How does an antibody grip a surface where acidic side chains, amides and a lysine lie right beside aliphatic and aromatic ones? That was the problem posed by this site on lactoylglutathione lyase, or glyoxalase I. Covering nonpolar groups is generally favorable, but polar groups that lose their water need new partners.

The target sequence was: MINQIGQIMLYVNNQDKAMQFWTETVGFQIIAEENNGQGFRWIEIAPAKEAGTSIVLHDKALIAKMQPELNLGTPSLMFFSNNLDQLYKDLSEKNVTVGQVVELPTGRAFNFADNENNYFAVMERK

The starting antibody Fv was: VH: QVQLQESGPGLVKPSQTLSLTCSFSGFSMTAFGFWLGWIRQPSGKGLEWLAHIFLGEFINYNPSLKSRLTISKDTSKNQVSLKITSVTAADTAVYFCAHRPIGGRRREYWGQGTLVTVSS VL: DIQMTQSTSSLSASVGDRVTITCRASQSISSFLNWYQQKPGKAVKLLIYYADRLESGVPSRFSGSGSGTDYTLTISSLQQEDFATYFCQQYKSGLFTFGQGTKLEIK

Backbone model:
């Protein structure tokens, strides 16, 4: 039986810049990094070393060649934050494109864009 | 349960070709792993990596041994094989197969090893 | 091409001790480093990957640290079952190289 979401694949145009964005700008940790010495790189990131779910940054062009029928679109993701206002401030100060903080029945949330203009949501969960 | 089992000839004469097979169960060959490959250990010595198949497709060999090594897969039998040509006494070792599944948090699995002795 | 050196081939310690094993790479390996444990008659076991990530099922008394060329495996409180040989291994370019091993003996 499925008991958790293990990994989410994020297909990017530039793995180094995406890794820099998610680690240095957003604050994710590198969980694992692998390469085959022949052009393939696996970069696995998560908010913390202990997080149960991770994001894997894949090179979009390479995966398109290897698996041309695979959907490489950015998935819609909702992140949770235990301090939404501080995150909003941090991302704004680093010139990340951010939307307004909105009040929803489920809590406060905002959207932000990554370095390749893909959008994600983050909701406050204390 | 993931399991890896090495099989080999036990004894090989110098100058012959050593052939080893890793049979695996508990995971699908179609679920590509980071790597599946071969490491050896001479008695009382350290570990020496020989070869692996990365993501089921990309082959890497130890550069110092590359001219003598061939790694191959048989997906229908869930097997990965290693051949070492022109063996000498220096090739006497315990031979392990090992597998790193995809995902940084997945366990790495090693077989128990199989002893191969090169002797006339 | 990347050589891994474990300067100590053998060391002795007592149950409860804090033990440190070191490993040096001939060039920077950017945290592409694993630590393995080998006991006689047992399968080789990965302990630490990517320099400081604990492998699933490994006791928390094991930890890794280091960067660049210098890496360390630490056992915070040695247990009887920890006597074994410990190997570091680099994987920076998809080619693997092991250190020669450090044998840990319980006094």

Every structure and binding outcome here came from computational prediction, and none was measured. HC and LC mark the binder's heavy and light chains, and unprefixed residues belong to the target. Numbering is sequential along each chain.

## Variant 1: LC Y91S

We begin in CDR-L3, where LC Y91 rested against E34. Serine was predicted to be tolerated, with no clear gain, so the starting sequence remained the working design. The binder adopted a different pose, however, with the serine just grazing V101, so this said little about whether the original pose could spare the ring.

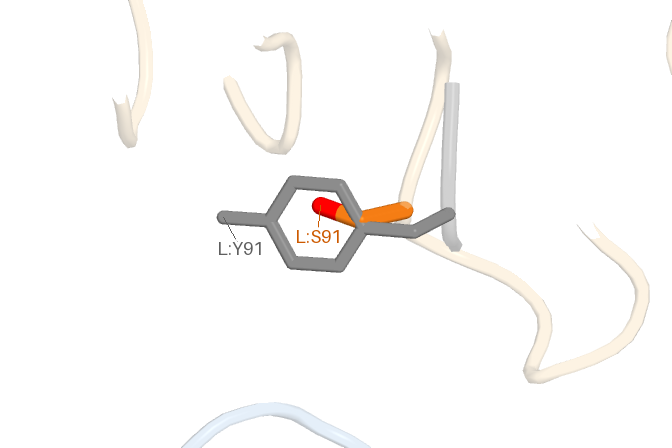
LC Y91S, with the old binder laid onto the new pose, shows the old side chain in gray and the new in orange, while target residues, blue in close-ups, are too distant to appear. Here and below, any dashes link polar atoms that lie close in one sampled model; the description keeps to bonds found in a majority of the models.

## Variant 2: LC Y50M

In CDR-L2, LC Y50 lay against I30 and E33 and hydrogen-bonded to E33. Methionine was predicted to be severely damaging, and no reliable pose emerged. A flexible thioether probably could not replace both a flat ring and a hydroxyl donor.

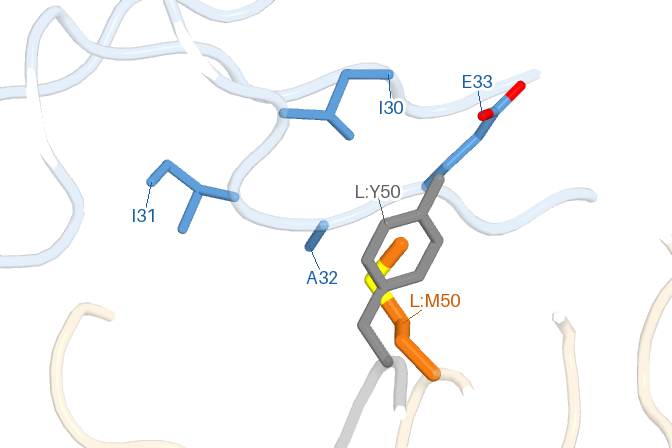
LC Y50M is shown with target I30, I31, A32 and E33.

## Variant 3: LC R53N

In the same loop, LC R53 hydrogen-bonded to the I30 backbone and pressed against K49, another positive residue. Asparagine was predicted to be advantageous and entered the working design. It hydrogen-bonded to K49 and the I31 backbone, while LC Y49 gained contact with A32, and LC Y50 with I31 and A32. Trading charge repulsion for a hydrogen bond likely let the loop settle closer.

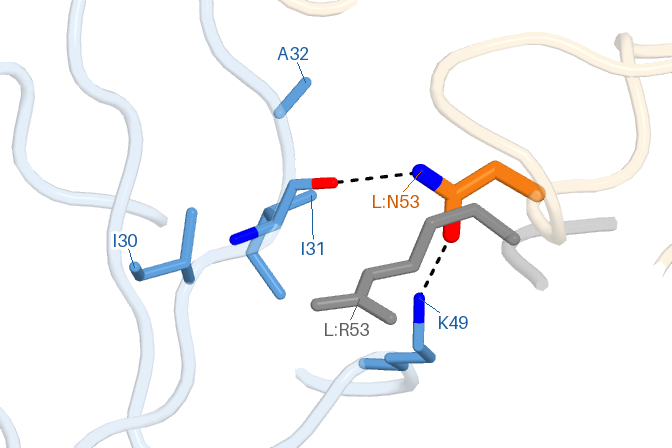
LC R53N is shown with target I30, I31, A32 and K49.

## Variant 4: LC S93N

LC S93, in CDR-L3, now only brushed N35, N36 and G37. Its replacement by asparagine was predicted to be advantageous and was kept. The new residue made a backbone-to-backbone hydrogen bond with G37, although HC F54 and LC K92 lost contacts with N35. Serine had made that same bond in the starting design, so the contacts did not fully explain the gain.

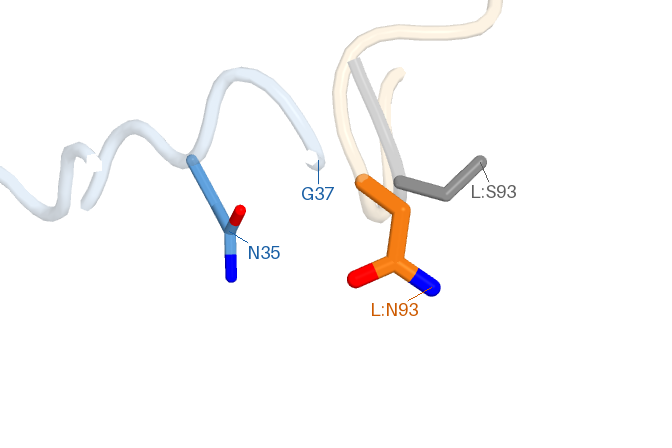
LC S93N appears beside target N35 and G37.

## Variant 5: HC N60Q

Over in CDR-H2, HC N60 hydrogen-bonded to Q38 and the N36 backbone. Lengthening it to glutamine was predicted to be highly damaging, and the binder could not be placed with confidence. The amide was still there, which suggests that its exact reach mattered.

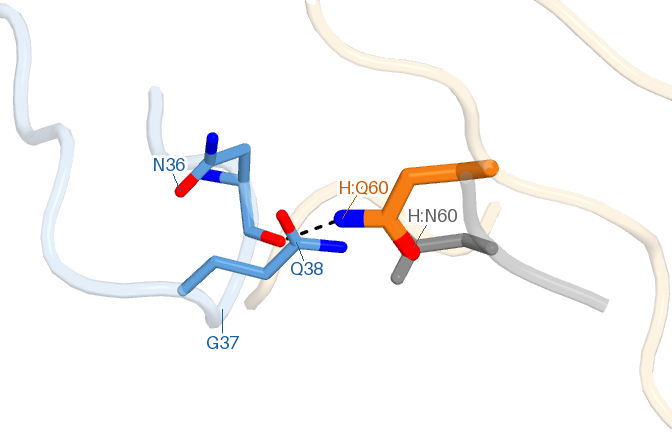
HC N60Q appears with target N36, G37 and Q38.

## Variant 6: HC P101I

HC P101, in CDR-H3, had no consistent target contact. Isoleucine was predicted to be tolerated but neutral, and was not carried forward. It too made no lasting contact. Elsewhere, HC F32 reached H58 and I63 and HC L55 reached M66, while HC F34 left E34 and W42. Those shifts may have cancelled out.

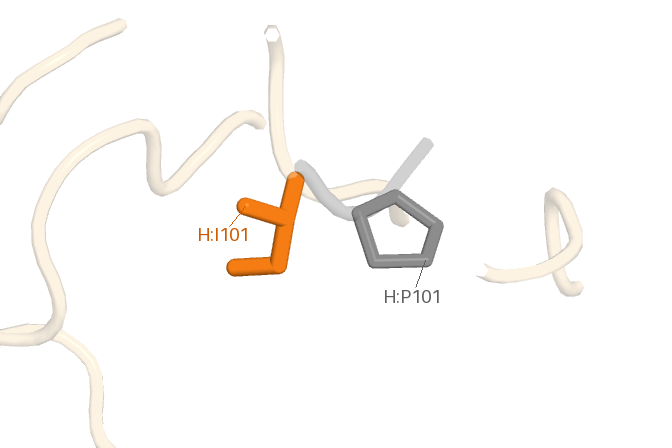
HC P101I is shown with no target residue near enough to draw.

## Variant 7: HC F58Q + LC N53Y + LC Y91H + LC N93M

HC F58, in CDR-H2, touched Q38 and M66. LC N53 bonded to I31 and K49, LC Y91 to the E33 backbone while resting on E34, and LC N93 to G37. Together, the replacements were predicted to be severely damaging, leaving no dependable pose. Disturbing three contacting loops was probably too much, though no single replacement could be blamed.

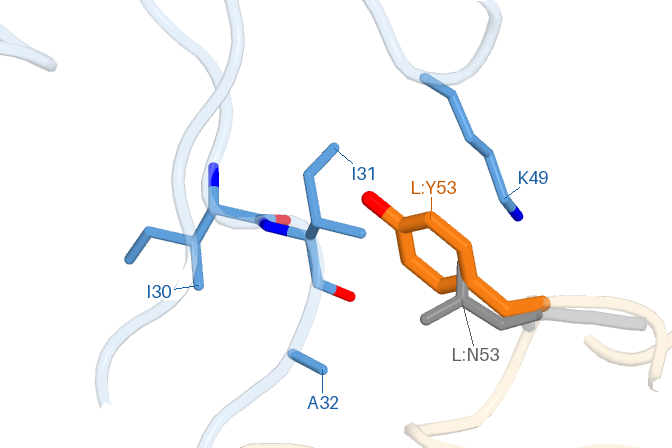
LC N53Y, laid onto the earlier design's pose, is shown with target I30, I31, A32 and K49.

## Variant 8: HC I102G + HC G104S + LC D52S + LC Y91S

In CDR-H3, HC I102 leaned on W42 and HC G104 skimmed Q7. LC D52, in CDR-L2, formed a salt bridge with K49, and LC Y91 held E33 and E34. This combination was predicted to be very damaging, and its placement was uncertain. Giving up nonpolar surface and a charge pair together was a plausible cause.

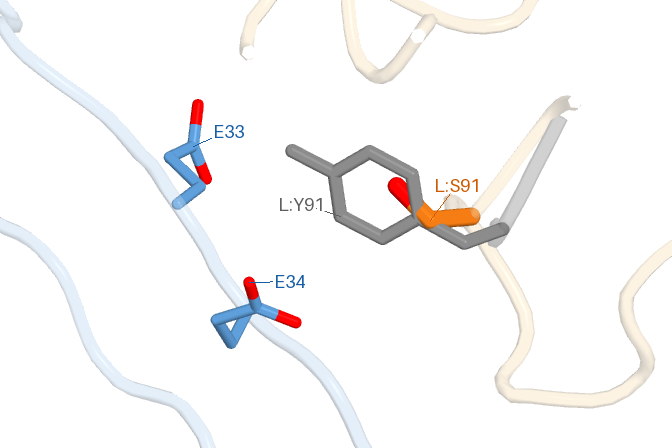
LC Y91S, laid onto the earlier design's pose, appears with target E33 and E34.

## Variant 9: HC I102V + LC S31K + LC K92L + LC F96Y

Only HC I102 had a steady partner here, W42; LC S31 in CDR-L1 and LC K92 and LC F96 in CDR-L3 had none. The set was predicted to be advantageous, and all four joined the working design.

The valine touched both F40 and W42, the leucine grazed N35, and the other two made no stable contact. HC F32 gained F40, H58 and I63, while HC F34 lost E34 and W42 and LC N93 lost its G37 bond. A better fit around F40 may have helped, but the credit could not be divided.

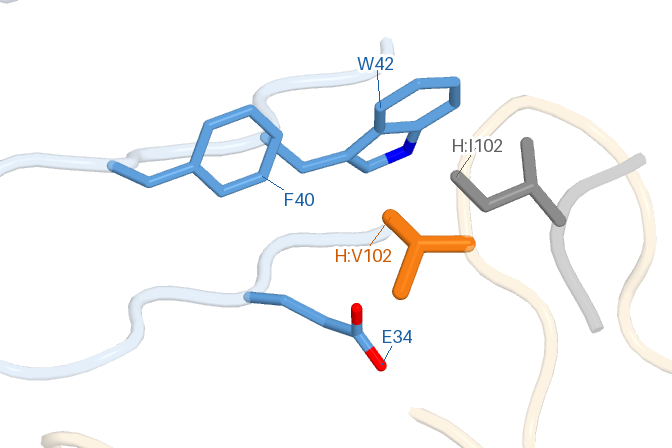
HC I102V is shown with target E34, F40 and W42.

## Variant 10: LC Y91L

LC Y91 still bonded to the E33 backbone and lay against E34. Leucine was predicted to be damaging. It made neither contact and merely brushed N35. Tyrosine therefore seemed useful in this pose; serine had been tolerated in an earlier design that then docked differently.

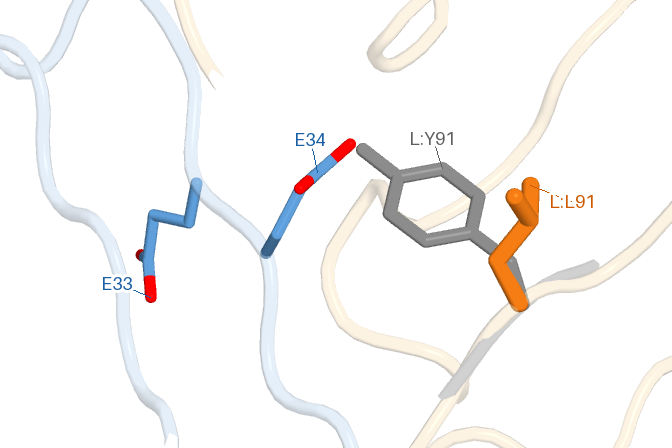
LC Y91L appears beside target E33 and E34.

## Variant 11: HC R100K + HC G103R + HC G104Q + LC L92H

In CDR-H3, HC R100 formed a salt bridge with E34, while HC G103 and HC G104 lightly touched Q7 and W42. LC L92 skimmed N35. Replacing all four was predicted to be strongly damaging, with no trustworthy pose. Larger residues at the glycines may have crowded the loop, or lysine may have paired less well with E34.

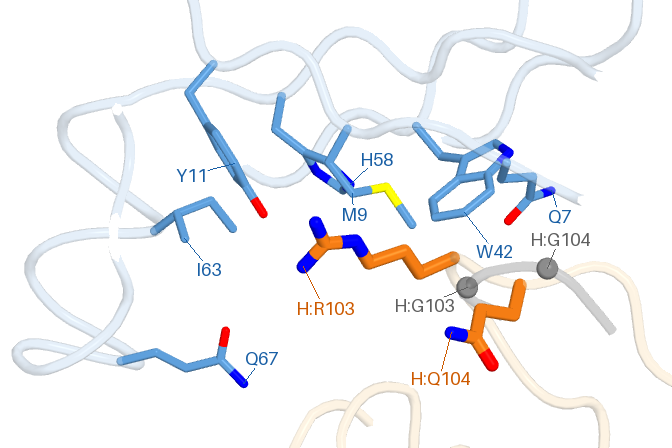
HC G103R + HC G104Q, laid onto the earlier design's pose, are shown with target residues including Q7, W42 and H58.

## Variant 12: HC G103P + HC R106Y + LC F32Q + LC Y91S

HC G103 grazed Q7 and W42, and nearby HC R106 grazed A32, E34 and W42. LC F32, in CDR-L1, and LC Y91 both engaged E33 and E34. The variant was predicted to be damaging. Proline nestled against W42 and V56, but the other new residues made only glancing contacts, and LC N93 lost its backbone bond to N35. Losing two rings beside the glutamates may have outweighed the added packing.

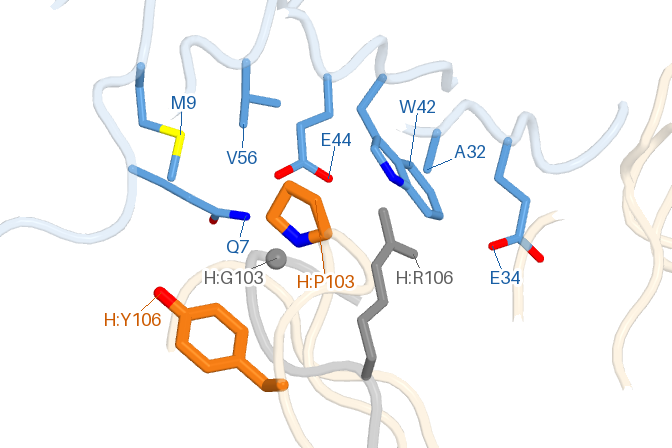
HC G103P + HC R106Y appear with target residues including Q7, E34, W42 and V56.

## Variant 13: HC F58T

HC F58 lay against Q38 in the working design. Threonine there was predicted to be severely damaging, and no convincing complex emerged. A short, branched side chain probably could not cover Q38 as the ring had, and may have unsettled the neighboring hydrogen bonds.

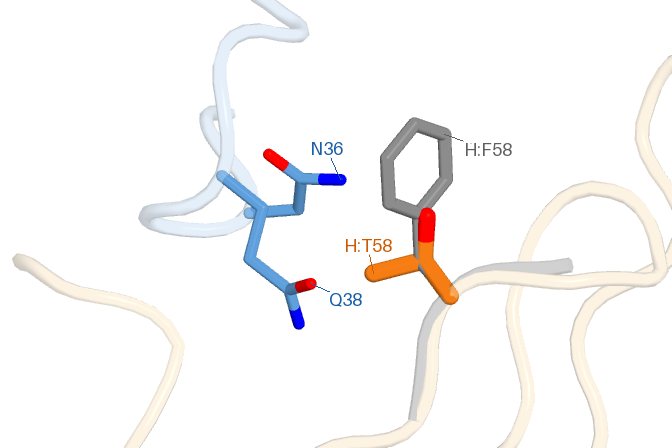
HC F58T, laid onto the earlier design's pose, is shown with target N36 and Q38.

## Variant 14: LC N93P

By now, LC N93 hydrogen-bonded to N35 through both backbone and side chain. Proline was predicted to be highly damaging, leaving the pose unresolved. It lacks a backbone NH and a polar side chain, and it restricts loop shape, any of which could have broken that pairing.

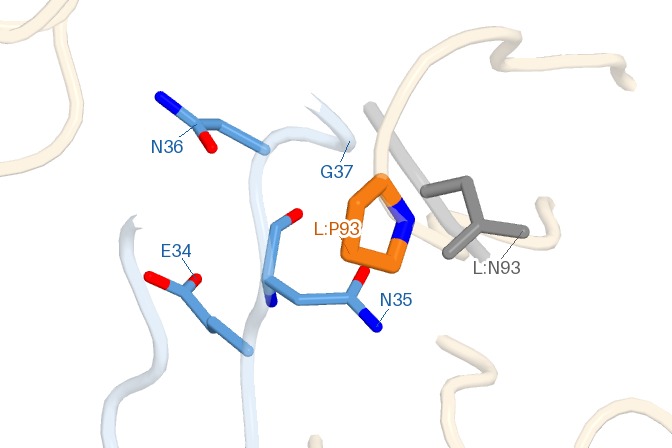
LC N93P, laid onto the earlier design's pose, appears with target E34, N35, N36 and G37.

## Variant 15: HC V102K

HC V102 sat against F40 and W42. Introducing lysine was predicted to be very damaging, and the binder found no reliable placement. These rings had accommodated valine, and W42 isoleucine before it, but a long, charged side chain would likely be costly to bury there.

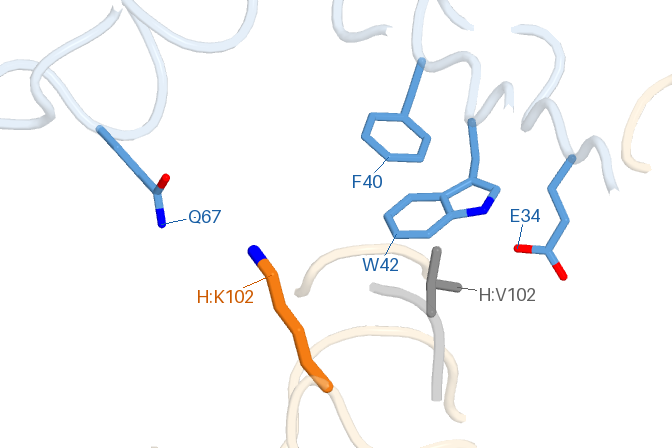
HC V102K, laid onto the earlier design's pose, is shown with target E34, F40, W42 and Q67.

## Variant 16: HC G103P + LC F32N + LC N53R + LC Y91S

HC G103 brushed Q7 and W42, LC F32 and LC Y91 engaged E33 and E34, and LC N53 bonded to I31 and K49. These replacements were predicted to be severely damaging. Proline met W42, asparagine bonded to E33, and serine only grazed E34 and N35. Arginine bonded to the I30 backbone but again sat near K49, and both the LC D52 salt bridge and the LC N93 backbone bond disappeared. Renewed repulsion and lost aromatic packing probably both contributed.

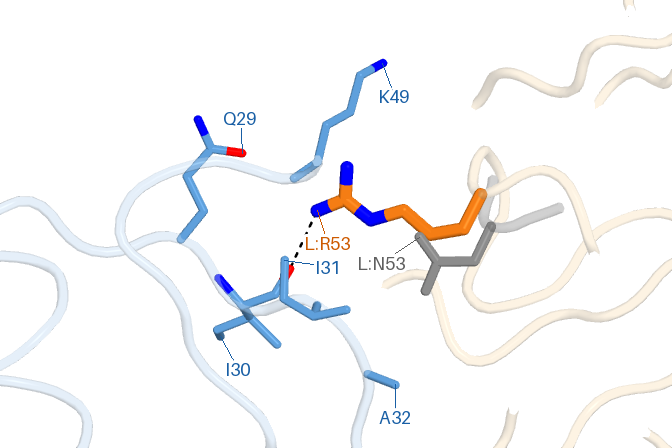
LC N53R is shown with target Q29, I30, I31, A32 and K49.

## What the predictions favor

The best design overall was variant 9, carrying HC I102V + LC S31K + LC R53N + LC K92L + LC S93N + LC F96Y. It was predicted to be far better than the start, with moderate confidence in its modelled interface.

Its sequence was: VH: QVQLQESGPGLVKPSQTLSLTCSFSGFSMTAFGFWLGWIRQPSGKGLEWLAHIFLGEFINYNPSLKSRLTISKDTSKNQVSLKITSVTAADTAVYFCAHRPVGGRRREYWGQGTLVTVSS VL: DIQMTQSTSSLSASVGDRVTITCRASQSISKFLNWYQQKPGKAVKLLIYYADNLESGVPSRFSGSGSGTDYTLTISSLQQEDFATYFCQQYLNGLYTFGQGTKLEIK

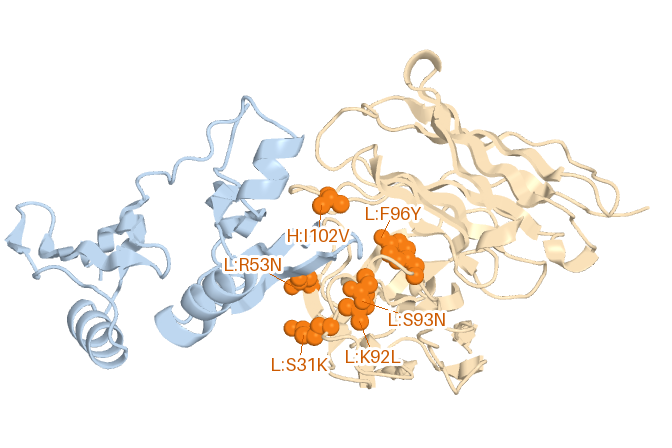
The whole final complex shows the target in pale blue and the binder in pale orange, with side chains that differ from the start as orange spheres.

So what does this target want? Along the strand from I30 to E34, the predictions favor aromatic side chains: LC F32 and LC Y49 for packing, and LC Y50 and LC Y91 for packing and hydrogen bonds. They favor complementary partners for the charges, with HC R100 at E34, and acidic LC D52 and neutral LC N53 at K49.

For the loop from N35 to Q38, they favor short amides at HC N60 and LC N93, backbone hydrogen bonds, and a ring at HC F58. Around F40 and W42, they favor nonpolar cover from HC F32, HC F54, HC L55 and a compact HC V102.

They argue against positive charge beside K49 or at HC 102, a longer amide at HC 60, proline at LC 93, and giving up the rings at LC 50, HC 58 or, in this pose, LC 91.